The starting design is a 73-residue minibinder that lays its first two helices against a mostly helical surface of a DUF2507 domain-containing protein from Oceanobacillus. All structures and binding effects described here are computed predictions, and none has been measured.

Target sequence: MPKYDGNQKLDVNELEKLHSDGAGYDILRYIGLPELFGEEKETLLYFLGRNLARKFEFSSLEDLSLFFEKMGLGSLDLVKDKKKVKTFYLLSDAIVTKLNSKIETDFRLEAGIIAEVLQQLEGVDCECLESVHHRLKQIEFTVYIQD

Starting binder sequence: GEEQEKLRIRLKLLIIFGVQPYGPDLEYVKTLTDSLVERHPGMEKEVLDEAIKEAQDFLQSRGYDFDFTYERN

Computed backbone of the complex, before any changes:
Amino acid sequence: MPKYDGNQKLDVNELEKLHSDGAGYDILRYIGLPELFGEEKETLLYFLGRNLARKFEFSSLEDLSLFFEKMGLGSLDLVKDKKKVKTFYLLSDAIVTKLNSKIETDFRLEAGIIAEVLQQLEGVDCECLESVHHRLKQIEFTVYIQD
Amino acid sequence: GEEQEKLRIRLKLLIIFGVQPYGPDLEYVKTLTDSLVERHPGMEKEVLDEAIKEAQDFLQSRGYDFDFTYERN
């Protein structure tokens, strides 16, 4: 594990120049990490998402959406906004392609990121569950806000 | 063997990655450990103990007040 000293949290806007072309992310994310994590992959990916989000400071849901775009995770839209529950849809051409492919997909990392960001914004415990809408080729994330 | 070493690494990661976002809640860590142990009844006791020790050493080096004892039933 890297050291946790010294540095301020990263700003989502500073991600503009950090990108790579090609299949490298998808291979590491959907084949490499799940193979490493084995049967614990759903829990470990969720925790990884929460820990990754903790490296950044988020001031709004707009920052969360920008983070998803800059990380190449897709377009994240808030579609239900209640006091104890928020619902997001995630869609991208890359997700459509992966859902139509033989690559086994999961969205646990993304759920962890969303849960942690919402927790930062709301100031109370948040957890997130995902649901894949196979006909619509989009992912639904439901955030439960504990008060 | 190789299978036992994979289990050691995965348990170590479960504890470390779980403590970082949720804090060193010993009841929660026991729940994470129980889940893995129940899924892998063939996990050797010494491998289990080593994973816990390694996770504890890592978390303490990062400033967490973490002292976890686990008994398999």

On the binder's first helix, Arg10 hydrogen-bonds to the backbone of target Glu35, Leu36 and Phe37. Binder Leu13 rests on target Phe37, and binder Leu14 on target Glu40, Thr43 and Leu44. The binder's Phe17, Tyr22, Tyr28 and Leu32 gather around target Phe47, while its Leu36, Arg39 and His40 meet target Glu40. Each variant is compared with the parent sequence, meaning the best design so far.

What happens with isoleucine in place of Phe17 and leucine in place of Gly18, on the binder's first helix? Computed binding goes down sharply. Phe17 lay against target Phe47, which Gly18 only grazed, and the variant has no reliable pose. A lost ring or crowding at position 18 could be responsible.

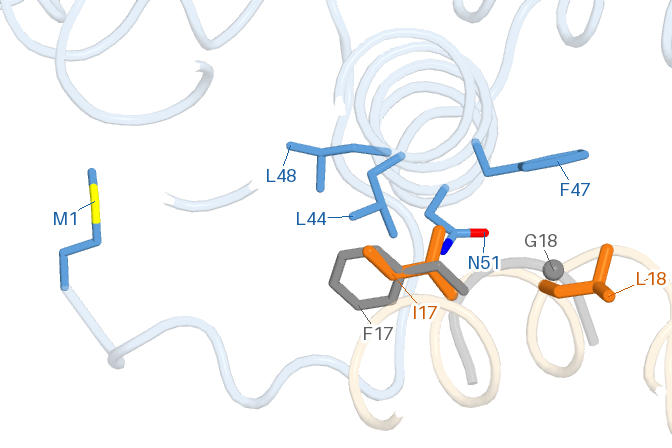
Isoleucine and leucine in place of binder Phe17 and Gly18, with old side chains gray, new ones orange and target residues, including Phe47 and Asn51, blue. Each close-up shows one of several predicted models, with close polar atoms joined by dashes; the text follows the consensus of the predictions, so the two can differ.

Does serine in place of Asp67, in a binder loop, matter? It is predicted to be very damaging. Asp67 had no lasting contact with the target, so the contacts do not explain why the variant cannot be placed with confidence.

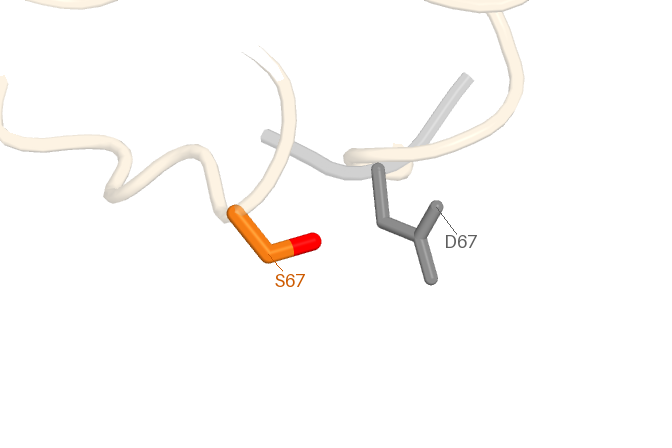
Serine in place of binder Asp67, overlaid on the parent's pose, with no target residue close enough to draw.

How does tryptophan in place of Pro21 fare on the binder's first helix? The modelled interaction gets much weaker. Proline sat against target Arg50, and the variant finds no convincing pose, perhaps because the large indole does not fit there.

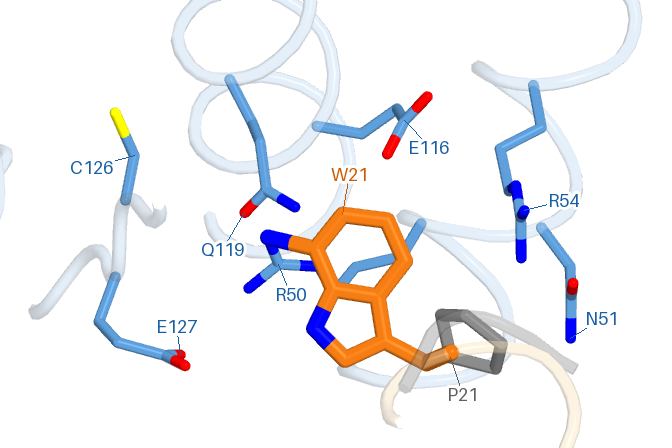
Tryptophan in place of binder Pro21, near target Arg50, Arg54 and Glu116.

What about glutamate in place of binder Pro21, with tryptophan in place of Tyr22? The variant underperforms in silico. Glutamate forms salt bridges with target Arg50 and Arg54 but approaches the like charges of target Glu116 and Glu127. Tryptophan still touches target Phe47 but loses tyrosine's hydrogen bonds to target Arg50 and Glu127. Either cost might outweigh the new bridges.

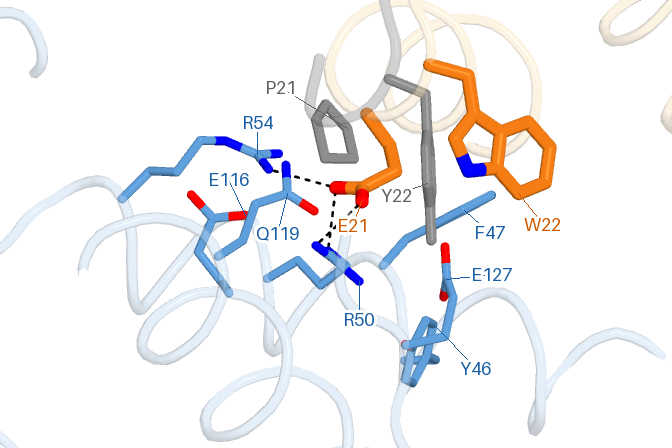
Glutamate and tryptophan in place of binder Pro21 and Tyr22, with target Phe47, Arg50, Arg54, Glu116 and Glu127.

What comes of leucine in place of Gln20 on the binder's first helix and phenylalanine in place of Leu32 on its second? Computed binding goes down. Leucine touches target Asn51 without glutamine's hydrogen bond, although its backbone bonds to target Arg54. Position 32 still meets target Phe47. The lost polar bond or the added bulk may be at fault.

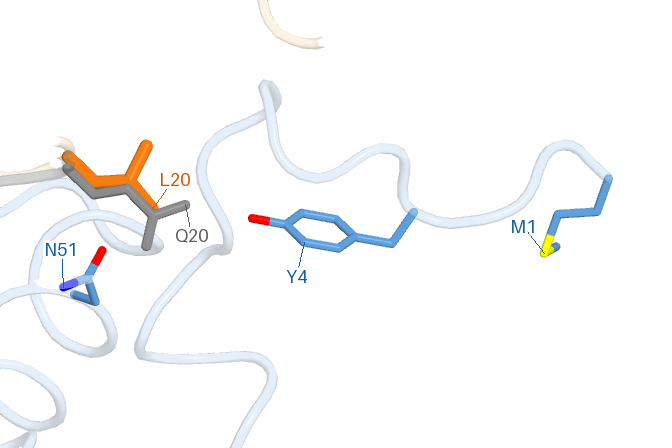
Leucine in place of binder Gln20, near target Met1, Tyr4 and Asn51.

How does the binder respond to tyrosine in place of Leu14 on its first helix and methionine in place of Leu36 on its second? The pair is predicted to be highly damaging. Both leucines touched target Glu40, with Leu14 also against target Thr43 and Leu44. The new pose is too uncertain to show what replaces those contacts.

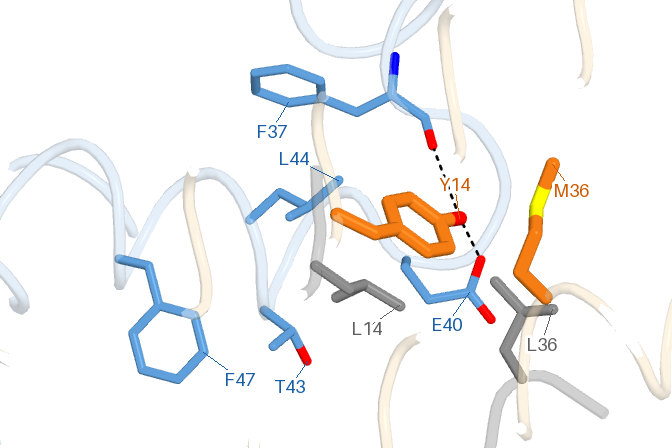
Tyrosine and methionine in place of binder Leu14 and Leu36, with target Glu40, Thr43 and Leu44.

What if the binder has aspartate in place of Pro21 and proline in place of Arg62? The modelled interaction gets weaker, and no dependable pose emerges. Pro21 touched target Arg50, whereas Arg62 had no steady partner on the target. A proline could disturb the third helix, where Arg62 sits, but the two effects are not separated.

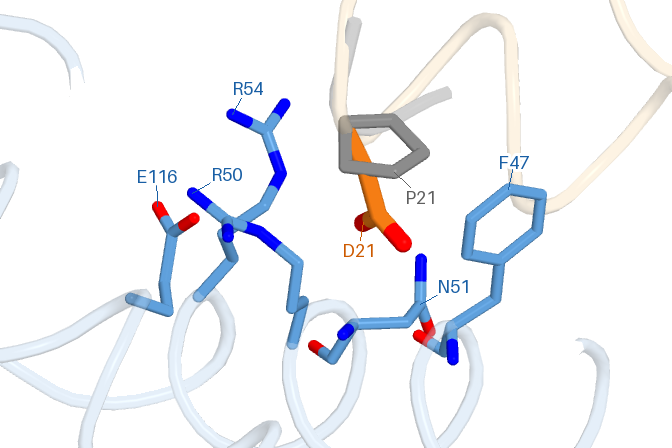
Aspartate in place of binder Pro21, near target Arg50 and Arg54.

What do valine in place of binder Phe17 and glutamate in place of binder Leu32 do? Computed binding falls steeply. Both original residues lay against target Phe47, and the variant has no trustworthy placement. Shrinking one and charging the other probably leaves that ring without a good hydrophobic partner.

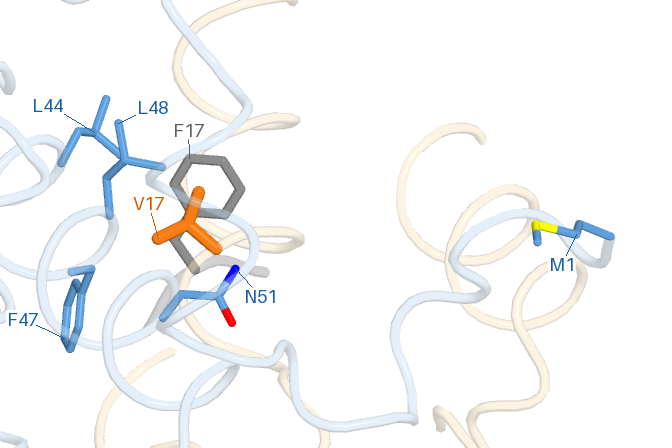
Valine in place of binder Phe17, with target Leu44, Phe47 and Leu48.

And aspartate in place of binder Pro21, now with histidine in place of Arg39 on the second helix? This is predicted to be tolerated, with about the same result as the parent sequence, which is kept. Aspartate stays against target Arg50 and adds a salt bridge to target Arg54, while histidine gives up the bridge to target Glu40. Gain and loss may cancel. The result also casts suspicion on proline at 62 in the earlier pairing.

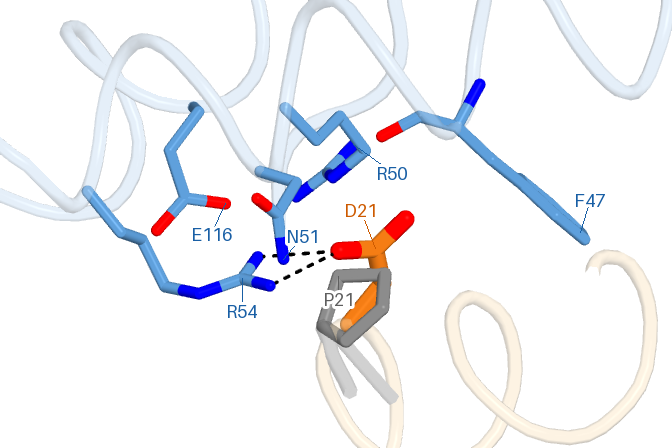
Aspartate in place of binder Pro21, with target Arg50, Arg54 and Glu116.

What follows from glutamine in place of binder Tyr22 and tyrosine in place of binder Arg39? The modelled interaction gets far weaker. Tyr22 lay against target Phe47 and hydrogen-bonded to target Arg50 and Glu127, while Arg39 paired with target Glu40. The variant has no reliable pose, and the loss of either anchor could be the reason.

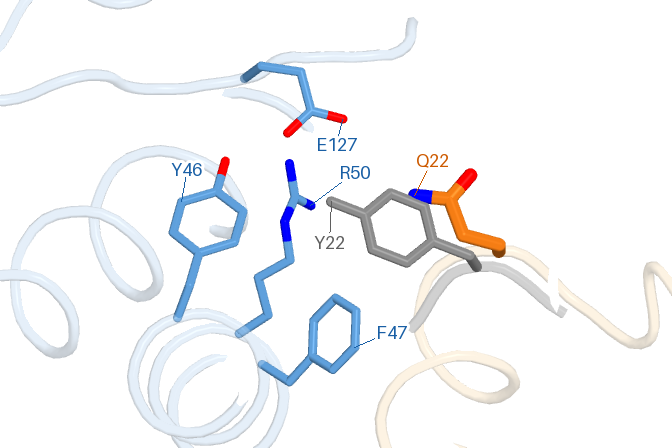
Glutamine in place of binder Tyr22, with target Phe47, Arg50 and Glu127.

What does aspartate in place of binder Gln20 do alone? It underperforms in silico. A salt bridge to target Arg54 replaces the hydrogen bond to target Asn51, and binder Arg10 loses its bond to the backbone of target Glu35. A new charge pair apparently need not repay what it displaces.

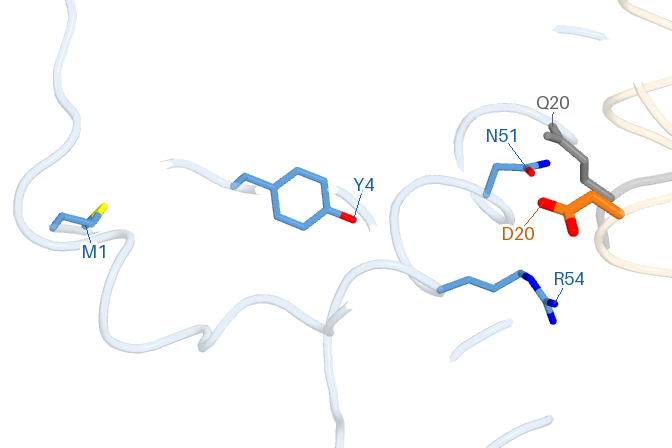
Aspartate in place of binder Gln20, near target Asn51 and Arg54.

How does methionine in place of binder Leu36 fare by itself? Computed binding goes up, and this variant becomes the parent sequence. Both side chains rest on target Glu40, so the contacts do not explain the gain, though flexible methionine may fit more closely. Tyrosine at 14 now looks like the cause of the earlier pair's decline.

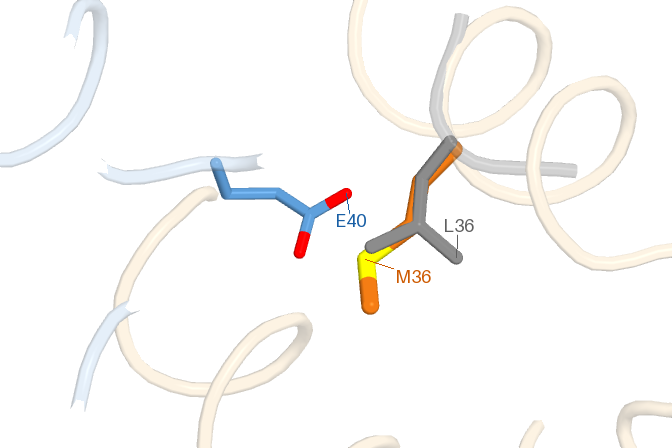
Methionine in place of binder Leu36, beside target Glu40.

What is the effect of histidine in place of binder Gln20? It is predicted to be severely damaging. Histidine still touches target Asn51 but hydrogen-bonds to target Arg54 instead, and binder Phe17 loses contact with target Leu44. All three replacements at 20 trade a bond to Asn51 for one to Arg54, which seems a poor exchange.

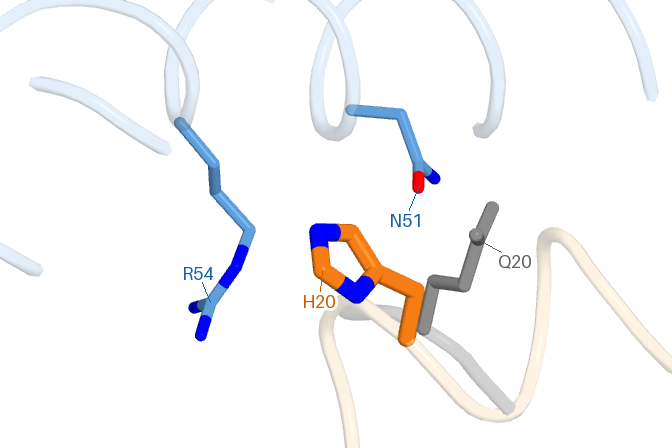
Histidine in place of binder Gln20, with target Asn51 and Arg54.

What about phenylalanine in place of Ile9 and methionine in place of Phe17, both on the binder's first helix? The modelled interaction gets stronger, and both mutations join the parent sequence. Ile9 had no steady partner, whereas phenylalanine reaches target Leu36. Methionine gives up target Leu44 but keeps the contacts with target Phe47 and Leu48 and the backbone bond to target Asn51. A wider hydrophobic patch may help, but neither mutation can be credited alone.

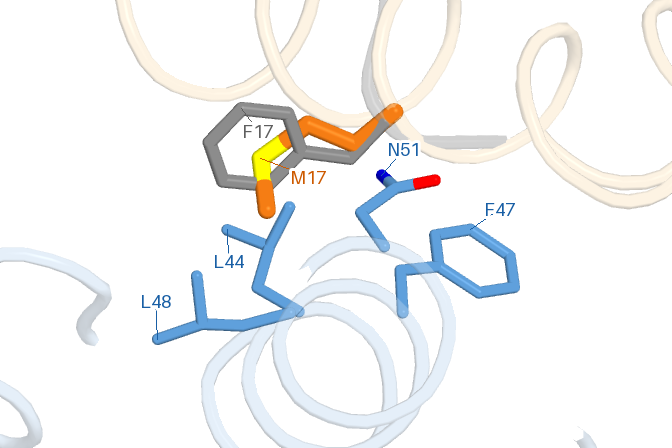
Methionine in place of binder Phe17, with target Leu44, Phe47, Leu48 and Asn51.

What happens with isoleucine in place of binder Tyr22? The variant underperforms in silico by a wide margin. Isoleucine keeps none of tyrosine's contacts with target Phe47, Arg50 and Glu127, and binder Gln20 loses its hydrogen bond to target Asn51. The site seems to need both the reach of the ring and its hydroxyl.

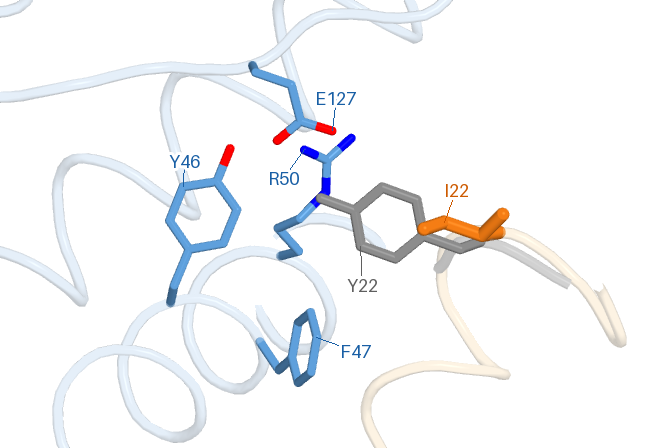
Isoleucine in place of binder Tyr22, with target Phe47, Arg50 and Glu127.

And leucine in place of binder Met17, with arginine in place of binder Tyr22? Computed binding goes down a long way. Leucine holds on to target Phe47 but not target Leu48, and arginine makes no lasting contact, even with the oppositely charged target Glu127. Binder Leu13 also leaves target Leu44, and Gln20 again loses its bond. Given the previous variant, removing tyrosine may be explanation enough.

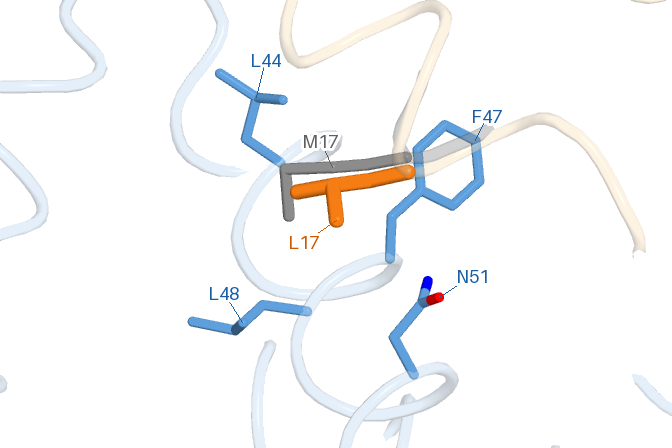
Leucine in place of binder Met17, with target Leu44, Phe47, Leu48 and Asn51.

What comes of phenylalanine in place of Tyr28 on the binder's second helix and valine in place of Leu48 on its third? The pair is predicted to be advantageous and is carried forward. The ring at 28 still meets target Phe47, and binder position 48 has no steady target contact before or after. Dropping the hydroxyl may suit the nonpolar surroundings, or valine may help the binder's own fold. The contacts do not decide this, and the gain comes even though binder Gln20 loses its hydrogen bond to target Asn51.

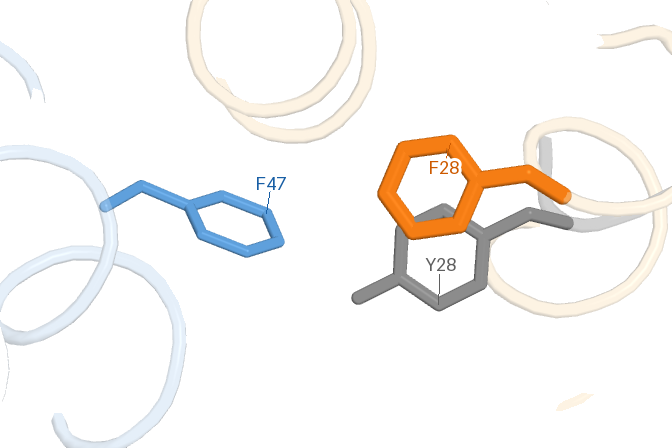
Phenylalanine in place of binder Tyr28, beside target Phe47.

This last variant is the best overall. It has phenylalanine in place of Ile9 and Tyr28, methionine in place of Phe17 and Leu36, and valine in place of Leu48. It far outperforms the starting design in silico, and its interface is predicted with confidence.

Final binder sequence: GEEQEKLRFRLKLLIIMGVQPYGPDLEFVKTLTDSMVERHPGMEKEVVDEAIKEAQDFLQSRGYDFDFTYERN

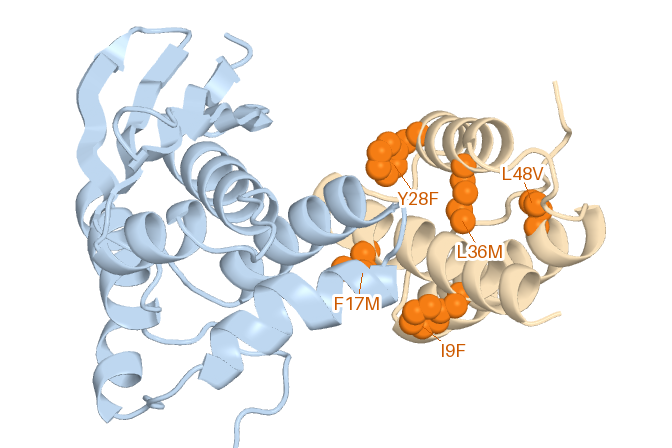
The final complex, with the target pale blue, the binder pale orange and the side chains that differ from the start as orange spheres.

The predictions favor a binder that surrounds target Phe47 with nonpolar side chains, here Met17, Phe28 and Leu32, and extends that surface through Phe9, Leu13 and Leu14 to target Leu36, Phe37 and Leu44. They strongly favor tyrosine at binder position 22, which combines contact with target Phe47 and hydrogen bonds to target Arg50 and Glu127. Around this core, binder Arg10 holds the target backbone, and binder Met36, Arg39 and His40 meet target Glu40 through packing, a salt bridge and a hydrogen bond. Glutamine is preferred at binder position 20, although its bond to target Asn51 is not indispensable, and position 21 suits a compact residue, proline or possibly aspartate.

The predictions argue against replacing binder Tyr22, placing large aromatics at 21 or probably 14, and counting on a new salt bridge to target Arg54 for improvement. Isoleucine or valine at binder position 17 and a charge at 32 also look unfavorable, though each appears only alongside another mutation. Even residues without target contacts, such as binder Asp67, call for care.